Side-chain preferences of a nanobody modelled against prefoldin subunit beta

The surface this nanobody covers on prefoldin subunit beta, from a Thorarchaeota archaeon, is formed by two helical stretches near opposite ends of the chain, together with the extended N-terminus and the C-terminal tail. Leucines, isoleucines and a phenylalanine make a hydrophobic patch, bordered by glutamines and charged residues. Nothing here has been measured: every structure and outcome is computed.

Target sequence: MAQNIPPALEAELQKFDTMRRNHETLTTMAQALQTELTEVKGTLEELKKQPDDTVTYKAVGQVMFKVDKPTLSSDLDDRQKTLEMRLASTKKQLDSLTEKLQELQNKIQMELSKQNLRLQ

Starting nanobody: EVQLVESGGGLVQPGGSLRLSCAASGFTGKYYLMAWYRQAPGKGRELVAGITSGGVTRYADSVKGRFTISRDNAKNTLYLQMNSLRPEDTAVYYCAAIVRDPRTGRLVMHWGQGTLVTVSS

In silico complex, binder last:
Amino acid sequence: MAQNIPPALEAELQKFDTMRRNHETLTTMAQALQTELTEVKGTLEELKKQPDDTVTYKAVGQVMFKVDKPTLSSDLDDRQKTLEMRLASTKKQLDSLTEKLQELQNKIQMELSKQNLRLQ
Amino acid sequence: EVQLVESGGGLVQPGGSLRLSCAASGFTGKYYLMAWYRQAPGKGRELVAGITSGGVTRYADSVKGRFTISRDNAKNTLYLQMNSLRPEDTAVYYCAAIVRDPRTGRLVMHWGQGTLVTVSS
């Protein structure tokens, strides 16, 4: 037996599904940002252990360019700060979406509890 | 076409357990929500438990801690594990699914035929 659902419940379910997918996308992005941040931090820690005259290279796509250590350190430090800002922003968006998803889920459950079928 | 077939109902003593199953066909992982409802004699149909496609579960207060909803996506089967059963759990239990109708793009609620659970000594 099939039954149309009220338009308001339909809209709520579609909105929930869209927001859930957005949350999943942001979660994946946050994980990627955290992974790169960890790598950059580790690289900076190792670079600090090396002499100031150590020959270092920076990868740009498929090409490696010779870069002096102070320049590489500065570039990596800037990258770390950028990643930290992006991760913080993404986590803030995730917190907001989580809160909204919980509110919408409660609304959906209330509407589902109101679904009394006509019994034939 | 979407079909839902419940099974696992029966007579059980108070304090006992039953596991209901709902075999779903006619859709492949494209549901928005699946749920169990129940209808006791002379009463309206009420929501027992629901699960979204993302795995988020919700329960009526009367069954929290005693019932568990779950889904096996590989088997397209919805379950309701019912523990610590009480006489007031006696009802016909219905499986429901909200899915997108590919012909119209609208969301439609589909129902099974129900399975009777009787809790009595």
């Amino acid at each position: 037996m099939a039954q149309n659902i009220p338009p308001a419940l339909e809209a709520e379910l579609q909105k929930f599904d869209t927001m859930r997918r957005n949350h999943e996308t942001l979660t994946t992005m946050a994980q990627a940002l955290q992974t790169e941040l960890t790598e950059v931090k580790g690289t900076l820690e190792e670079l600090k252990k090396q002499p100031d005259d150590t020959v270092t290279y920076k990868a740009v796509g498929q090409v490696m360019f010779k870069v002096d250590k102070p320049t590489l350190s500065s570039d990596l430090d800037d990258r770390q700060k950028t990643l930290e800002m992006r991760l913080a922003s993404t986590k803030k968006q995730l917190d907001s979406l989580t809160e909204k998803l919980q509110e919408l889920q409660n609304k959906i459950q209330m509407e589902l509890s109101k679904q009394n079928l006509r019994l034939q | 076409e979407v079909q839902l077939v419940e099974s696992g109902g029966g007579l059980v003593q108070p304090g006992g357990s039953l596991r209901l199953s709902c075999a779903a066909s006619g859709f492949t992982g494209k549901y928005y929500l699946m749920a169990w409802y129940r209808q006791a004699p002379g009463k309206g149909r009420e929501l027992v438990a629901g699960i979204t496609s993302g795995g988020v579960t919700r329960y009526a207060d009367s069954v929290k801690g005693r019932f568990t909803i779950s889904r096996d996506n590989a088997k397209n089967t919805l379950y309701l594990q019912m523990n610590s059963l009480r006489p007031e759990d006696t009802a016909v239990y219905y499986c429901a699914a909200i899915v997108r109708d590919p012909r119209t793009g609208r969301l439609v609620m589909h129902w099974g035929q129900g399975t009777l659970v009787t809790v009595s000594s």

Numbering runs sequentially along each chain, with no antibody scheme. In the starting model, CDR1 lies against target Leu13, Gln14 and Asp17, CDR2 spans target Phe16 to Gln109, and CDR3 follows the target's N-terminal segment. Each step edits the current lead, the best design so far, and is compared with it.

The binder bearing Tyr32→Asp is predicted to underperform the starting design. In CDR1, the tyrosine rests on target Leu13, Gln14 and Asp17. The variant cannot be placed reliably, so its contacts are unknown, but losing the ring and bringing a negative charge near Asp17 are both plausible costs. Tyr32 stays.

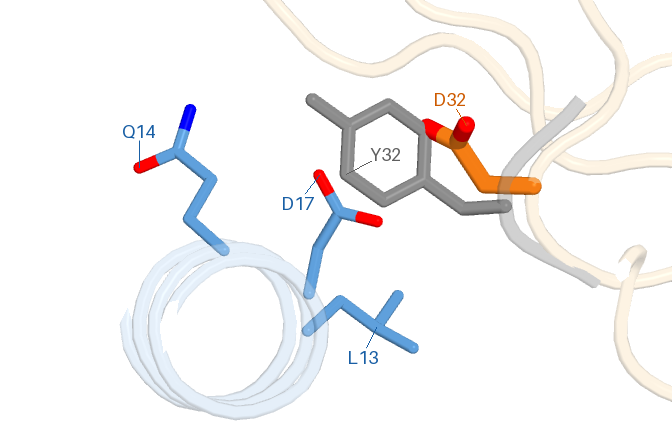
Tyr32→Asp laid onto the earlier design's pose, with the old side chain in gray, the new one in orange, and target Leu13, Gln14 and Asp17 in blue. The close-ups each come from a single predicted structure, whose polar contacts are dashed; some don't hold up in repeat predictions, and the text doesn't count them.

With Thr57→Ser, the binder is a stronger predicted hit than the current lead. This CDR2 threonine only grazes target Gln105, and serine makes no lasting contact, so the contacts do not explain the gain. Ser57 is carried forward.

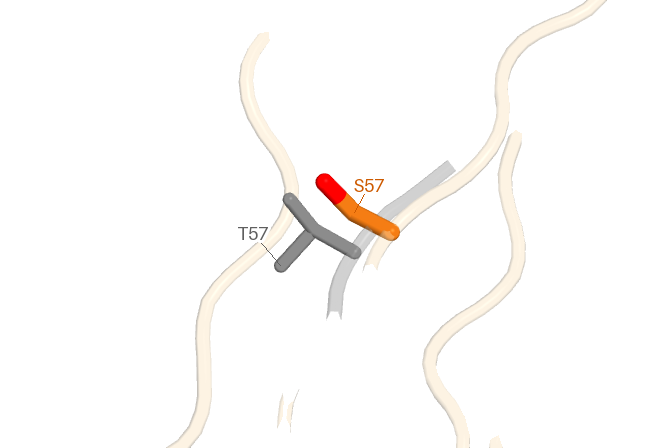
Thr57→Ser, with no target residue close enough to be drawn.

Following Arg58→Ile, the target should be bound about as well as by the current lead. The CDR2 arginine hydrogen-bonds to target Gln105 and Asn106 and lies against Gln105 and Gln109. Isoleucine keeps that packing without the hydrogen bonds. New contacts, from binder Val56 to target Phe16 and binder Trp111 to target Leu119, may compensate. The lead keeps Arg58 at this step.

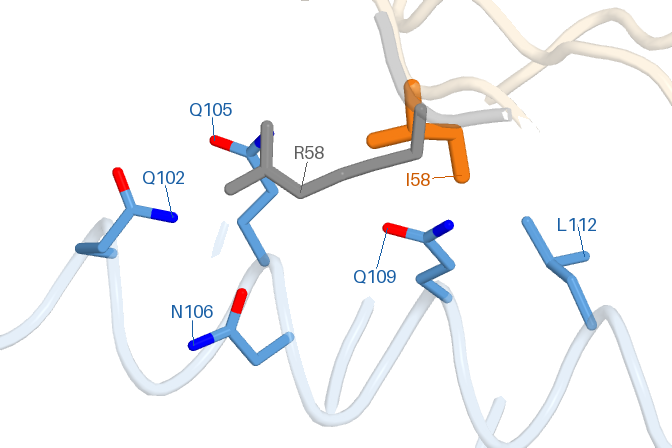
Arg58→Ile beside target Gln105, Asn106 and Gln109.

When Thr52→Leu is modelled, the complex is stabilized. Threonine, in CDR2, touches only target Phe16, whereas leucine also reaches Gln105 and Ile108, probably covering more of the nonpolar surface between the helices. The backbones of binder Ser53 and Val56 gain hydrogen bonds to target Arg20 and Gln105, respectively, although binder Leu33, Val56 and Trp111 lose some packing. Leu52 joins the lead.

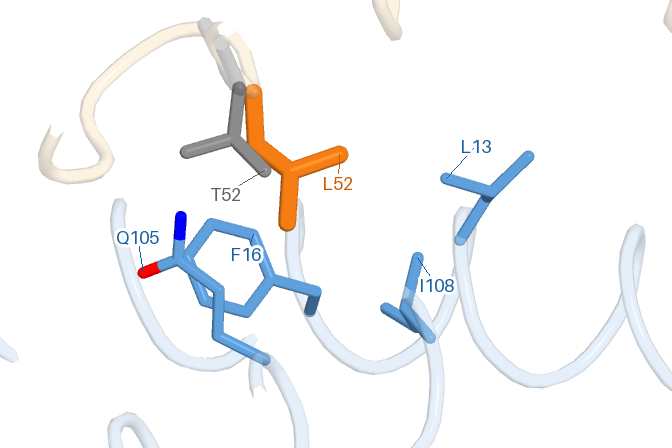
Thr52→Leu among target Leu13, Phe16, Gln105 and Ile108.

With Leu52→Ile present, the binder's hold is expected to stay about the same. The isomer meets the same target residues, Phe16, Gln105 and Ile108, so the branch point seems unimportant. Binder Ser53 loses its backbone hydrogen bond to target Arg20 at no evident cost. Leu52 stays.

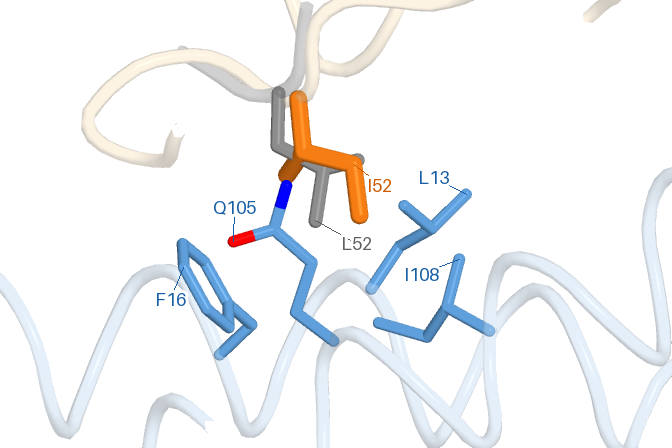
Leu52→Ile among target Leu13, Phe16, Gln105 and Ile108.

Val56→Leu is predicted to leave binding essentially unchanged. Either residue at this CDR2 position hydrogen-bonds to target Gln105 through its backbone, an interaction that a longer side chain is unlikely to improve. Val56 is retained.

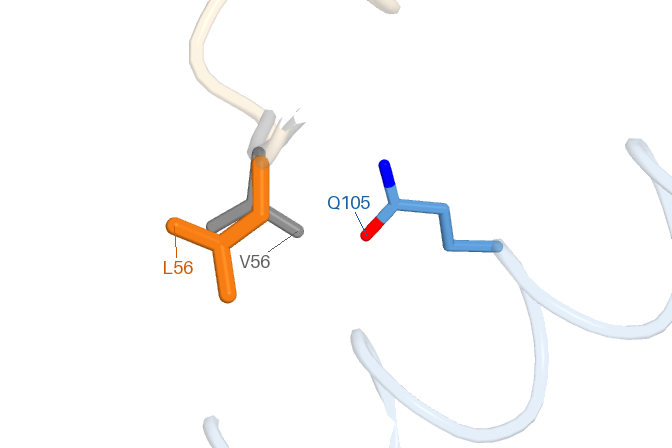
Val56→Leu next to target Gln105.

The binder bearing His110→Trp performs like the current lead in the prediction. The CDR3 histidine brushes target Met1 and Ala2, and the larger indole settles against Ala2. Perhaps a small residue at the chain's end offers too little surface to matter. The edit is set aside.

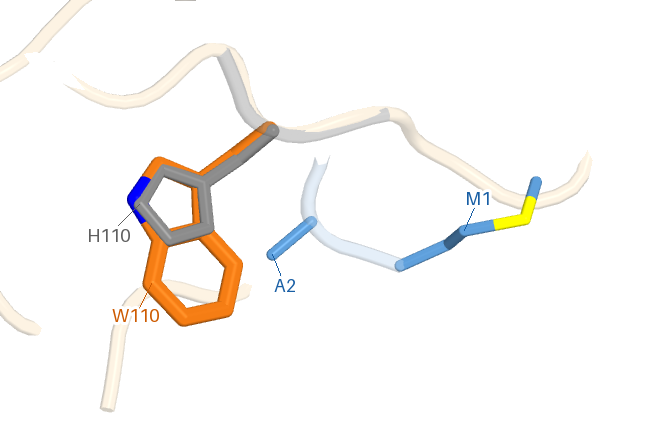
His110→Trp near target Met1 and Ala2.

With Leu52→Tyr, the binder is a comparable predicted hit. The ring maintains the packing against target Phe16, Gln105 and Ile108, and tyrosine adds a hydrogen bond to Gln109. Binder Ser53 and Trp111 also gain contacts, but binder Val56 loses its hydrogen bond to target Gln105, and binder Arg58 and Tyr59 lose contacts with target Gln109. This looks like an even trade, and Leu52 remains.

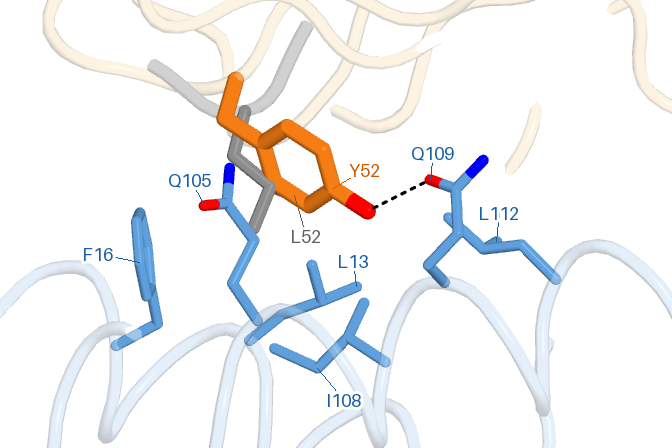
Leu52→Tyr with target Phe16, Gln105, Ile108 and Gln109.

Following Lys30→Asp, predicted binding matches that of the current lead. The CDR1 lysine forms a salt bridge with target Asp17 but also sits near the positive charges of target Arg20 and Arg21. Aspartate makes no persistent contact, so attraction and repulsion may disappear together. Lys30 is kept.

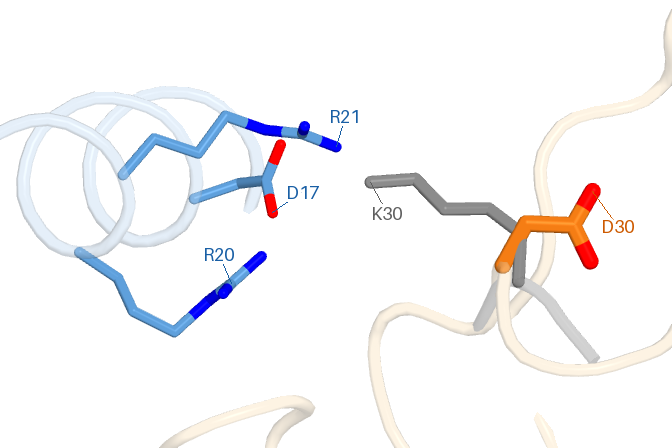
Lys30→Asp near target Asp17, Arg20 and Arg21.

When Ile98→Leu is modelled, the complex is destabilized. Both side chains at this CDR3 position lie against target Ile5 and Leu13, so the contacts alone give no reason. Moving the branch away from the beta carbon may alter the fit or the loop's preferred shape. Ile98 stays.

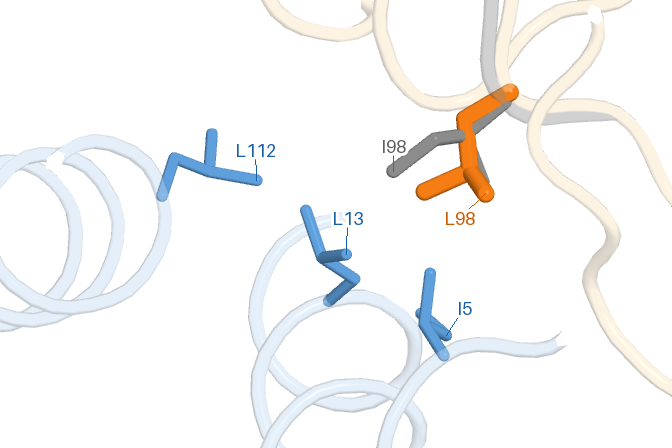
Ile98→Leu among target Ile5, Leu13 and Leu112.

With Arg58→Ile placed in the lead that now carries Leu52, the binder's hold is expected to tighten. Isoleucine again preserves packing against target Gln105 and Gln109 and gives up the hydrogen bond to Asn106. Binder Ser53 gains a hydrogen bond to target Asp17 and binder Val56 meets target Phe16, while Leu52's packing and Val56's backbone hydrogen bond with target Gln105 are lost. The same edit is neutral alongside Thr52, which suggests that these CDR2 positions are coupled. Ile58 is carried forward.

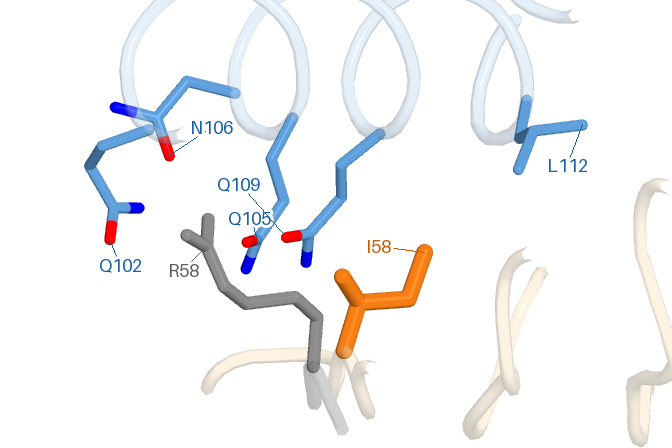
Arg58→Ile with target Gln102, Gln105, Asn106, Gln109 and Leu112.

Arg106→Gly is predicted to leave binding much as it is. The CDR3 arginine lies along target Glu10 and forms a salt bridge with it, whereas glycine hardly reaches it. That ion pair apparently contributes little overall, as is common where water competes for the charges. Arg106 remains.

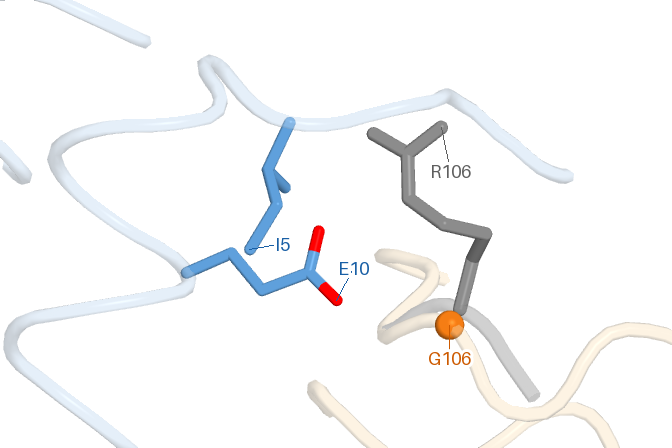
Arg106→Gly near target Ile5 and Glu10.

The binder bearing Gly105→His is computed to perform like the current lead. Both residues at this CDR3 position make only glancing contact with target Glu10, so the added ring seems to find no partner. Gly105 stays.

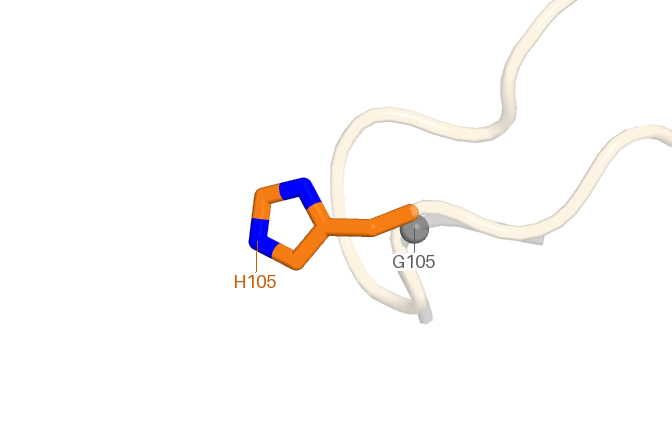
Gly105→His, with no target residue near enough to be shown.

With Ile98→Val, the binder is a comparable hit in the prediction. Valine still touches target Leu13 but no longer reaches Ile5, and binder Leu107 also loses contact with Leu13. Since valine is tolerated and leucine is not, the beta branching it shares with isoleucine may matter more than reach. Ile98 is retained.

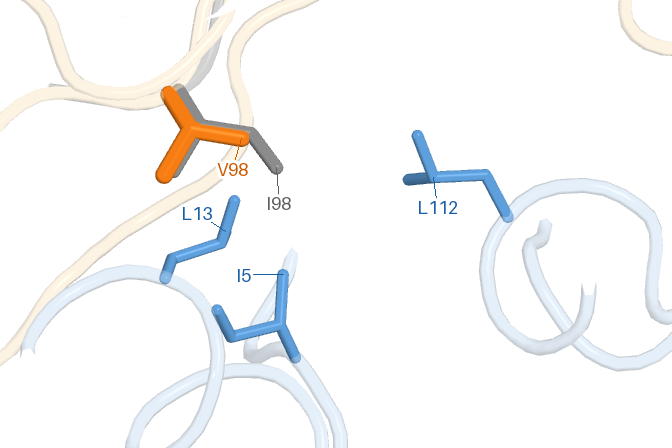
Ile98→Val among target Ile5, Leu13 and Leu112.

Following Tyr32→Phe, the target is expected to be bound about equally well. The ring still covers target Leu13, Gln14 and Asp17, although binder Lys30 loses its salt bridge and binder Val56 leaves target Phe16. Taken with the aspartate variant, this suggests that the ring matters and the hydroxyl is dispensable. Tyr32 stays.

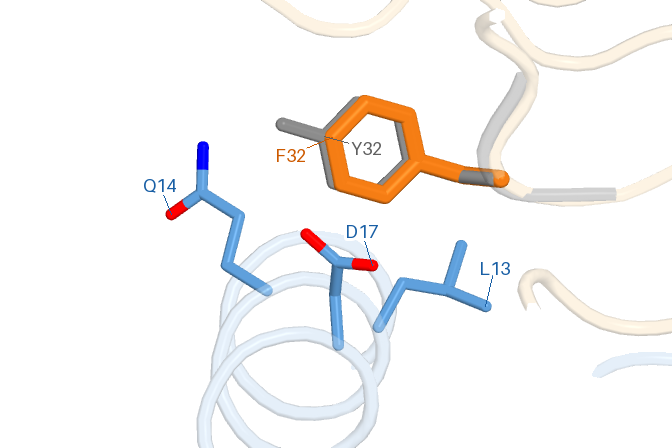
Tyr32→Phe beside target Leu13, Gln14 and Asp17.

When His110→Trp is modelled in the lead carrying Ile58, the stability of the complex is essentially unaffected. Tryptophan now rests against both target Met1 and Ala2, which histidine only skims, but extra contact at the terminus again seems to count for little. His110 is kept.

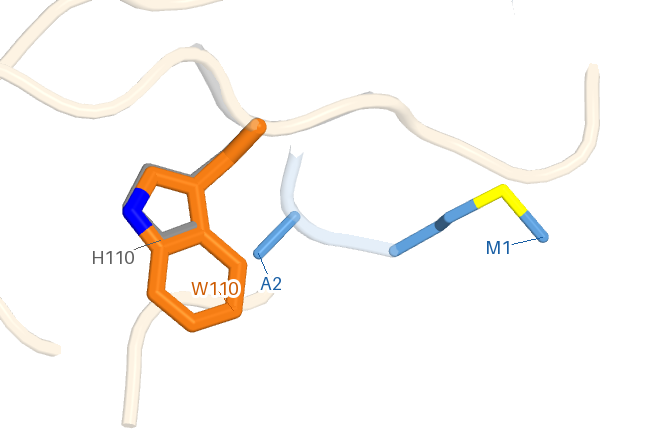
His110→Trp beside target Met1 and Ala2.

The best design overall carries Thr52→Leu/Thr57→Ser/Arg58→Ile, all in CDR2. It ranks far above the start in the predictions, and its interface is modelled with moderate confidence.

Final nanobody: EVQLVESGGGLVQPGGSLRLSCAASGFTGKYYLMAWYRQAPGKGRELVAGILSGGVSIYADSVKGRFTISRDNAKNTLYLQMNSLRPEDTAVYYCAAIVRDPRTGRLVMHWGQGTLVTVSS

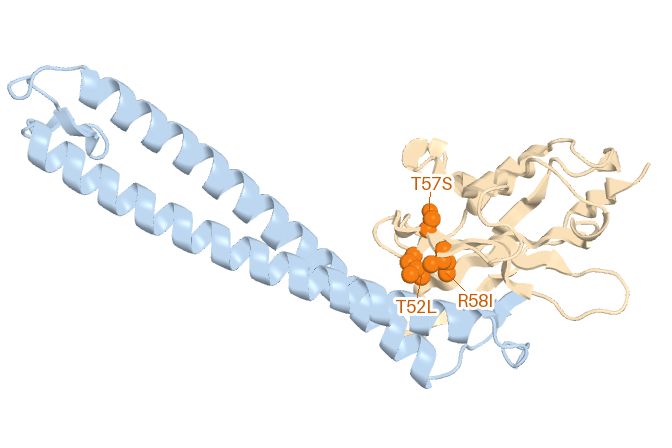
The whole final complex, with the target in pale blue, the binder in pale orange, and the side chains changed by Thr52→Leu/Thr57→Ser/Arg58→Ile as orange spheres.

Against this target, the predictions favor nonpolar side chains of suitable shape on the helices. That means an aromatic ring at binder position 32, over target Leu13, Gln14 and Asp17, and a beta-branched isoleucine or valine at binder 98, against target Leu13. Binder 52 prefers something larger than threonine beside target Phe16, with leucine, isoleucine and tyrosine faring alike. With Leu52 present, isoleucine is favored over arginine at binder 58, against target Gln105 and Gln109. Serine is favored over threonine at binder 57, for reasons the contacts do not show.

The model also holds the target's N-terminus through backbone hydrogen bonds from binder Met109 and Trp111, and target Leu112 through binder Leu33 and Tyr37, though no step tests these positions. The edits tried at binder 30, 56, 105, 106 and 110 make little predicted difference, even when they remove a salt bridge. The substitutions that the predictions argue against are aspartate at binder 32 and leucine at binder 98.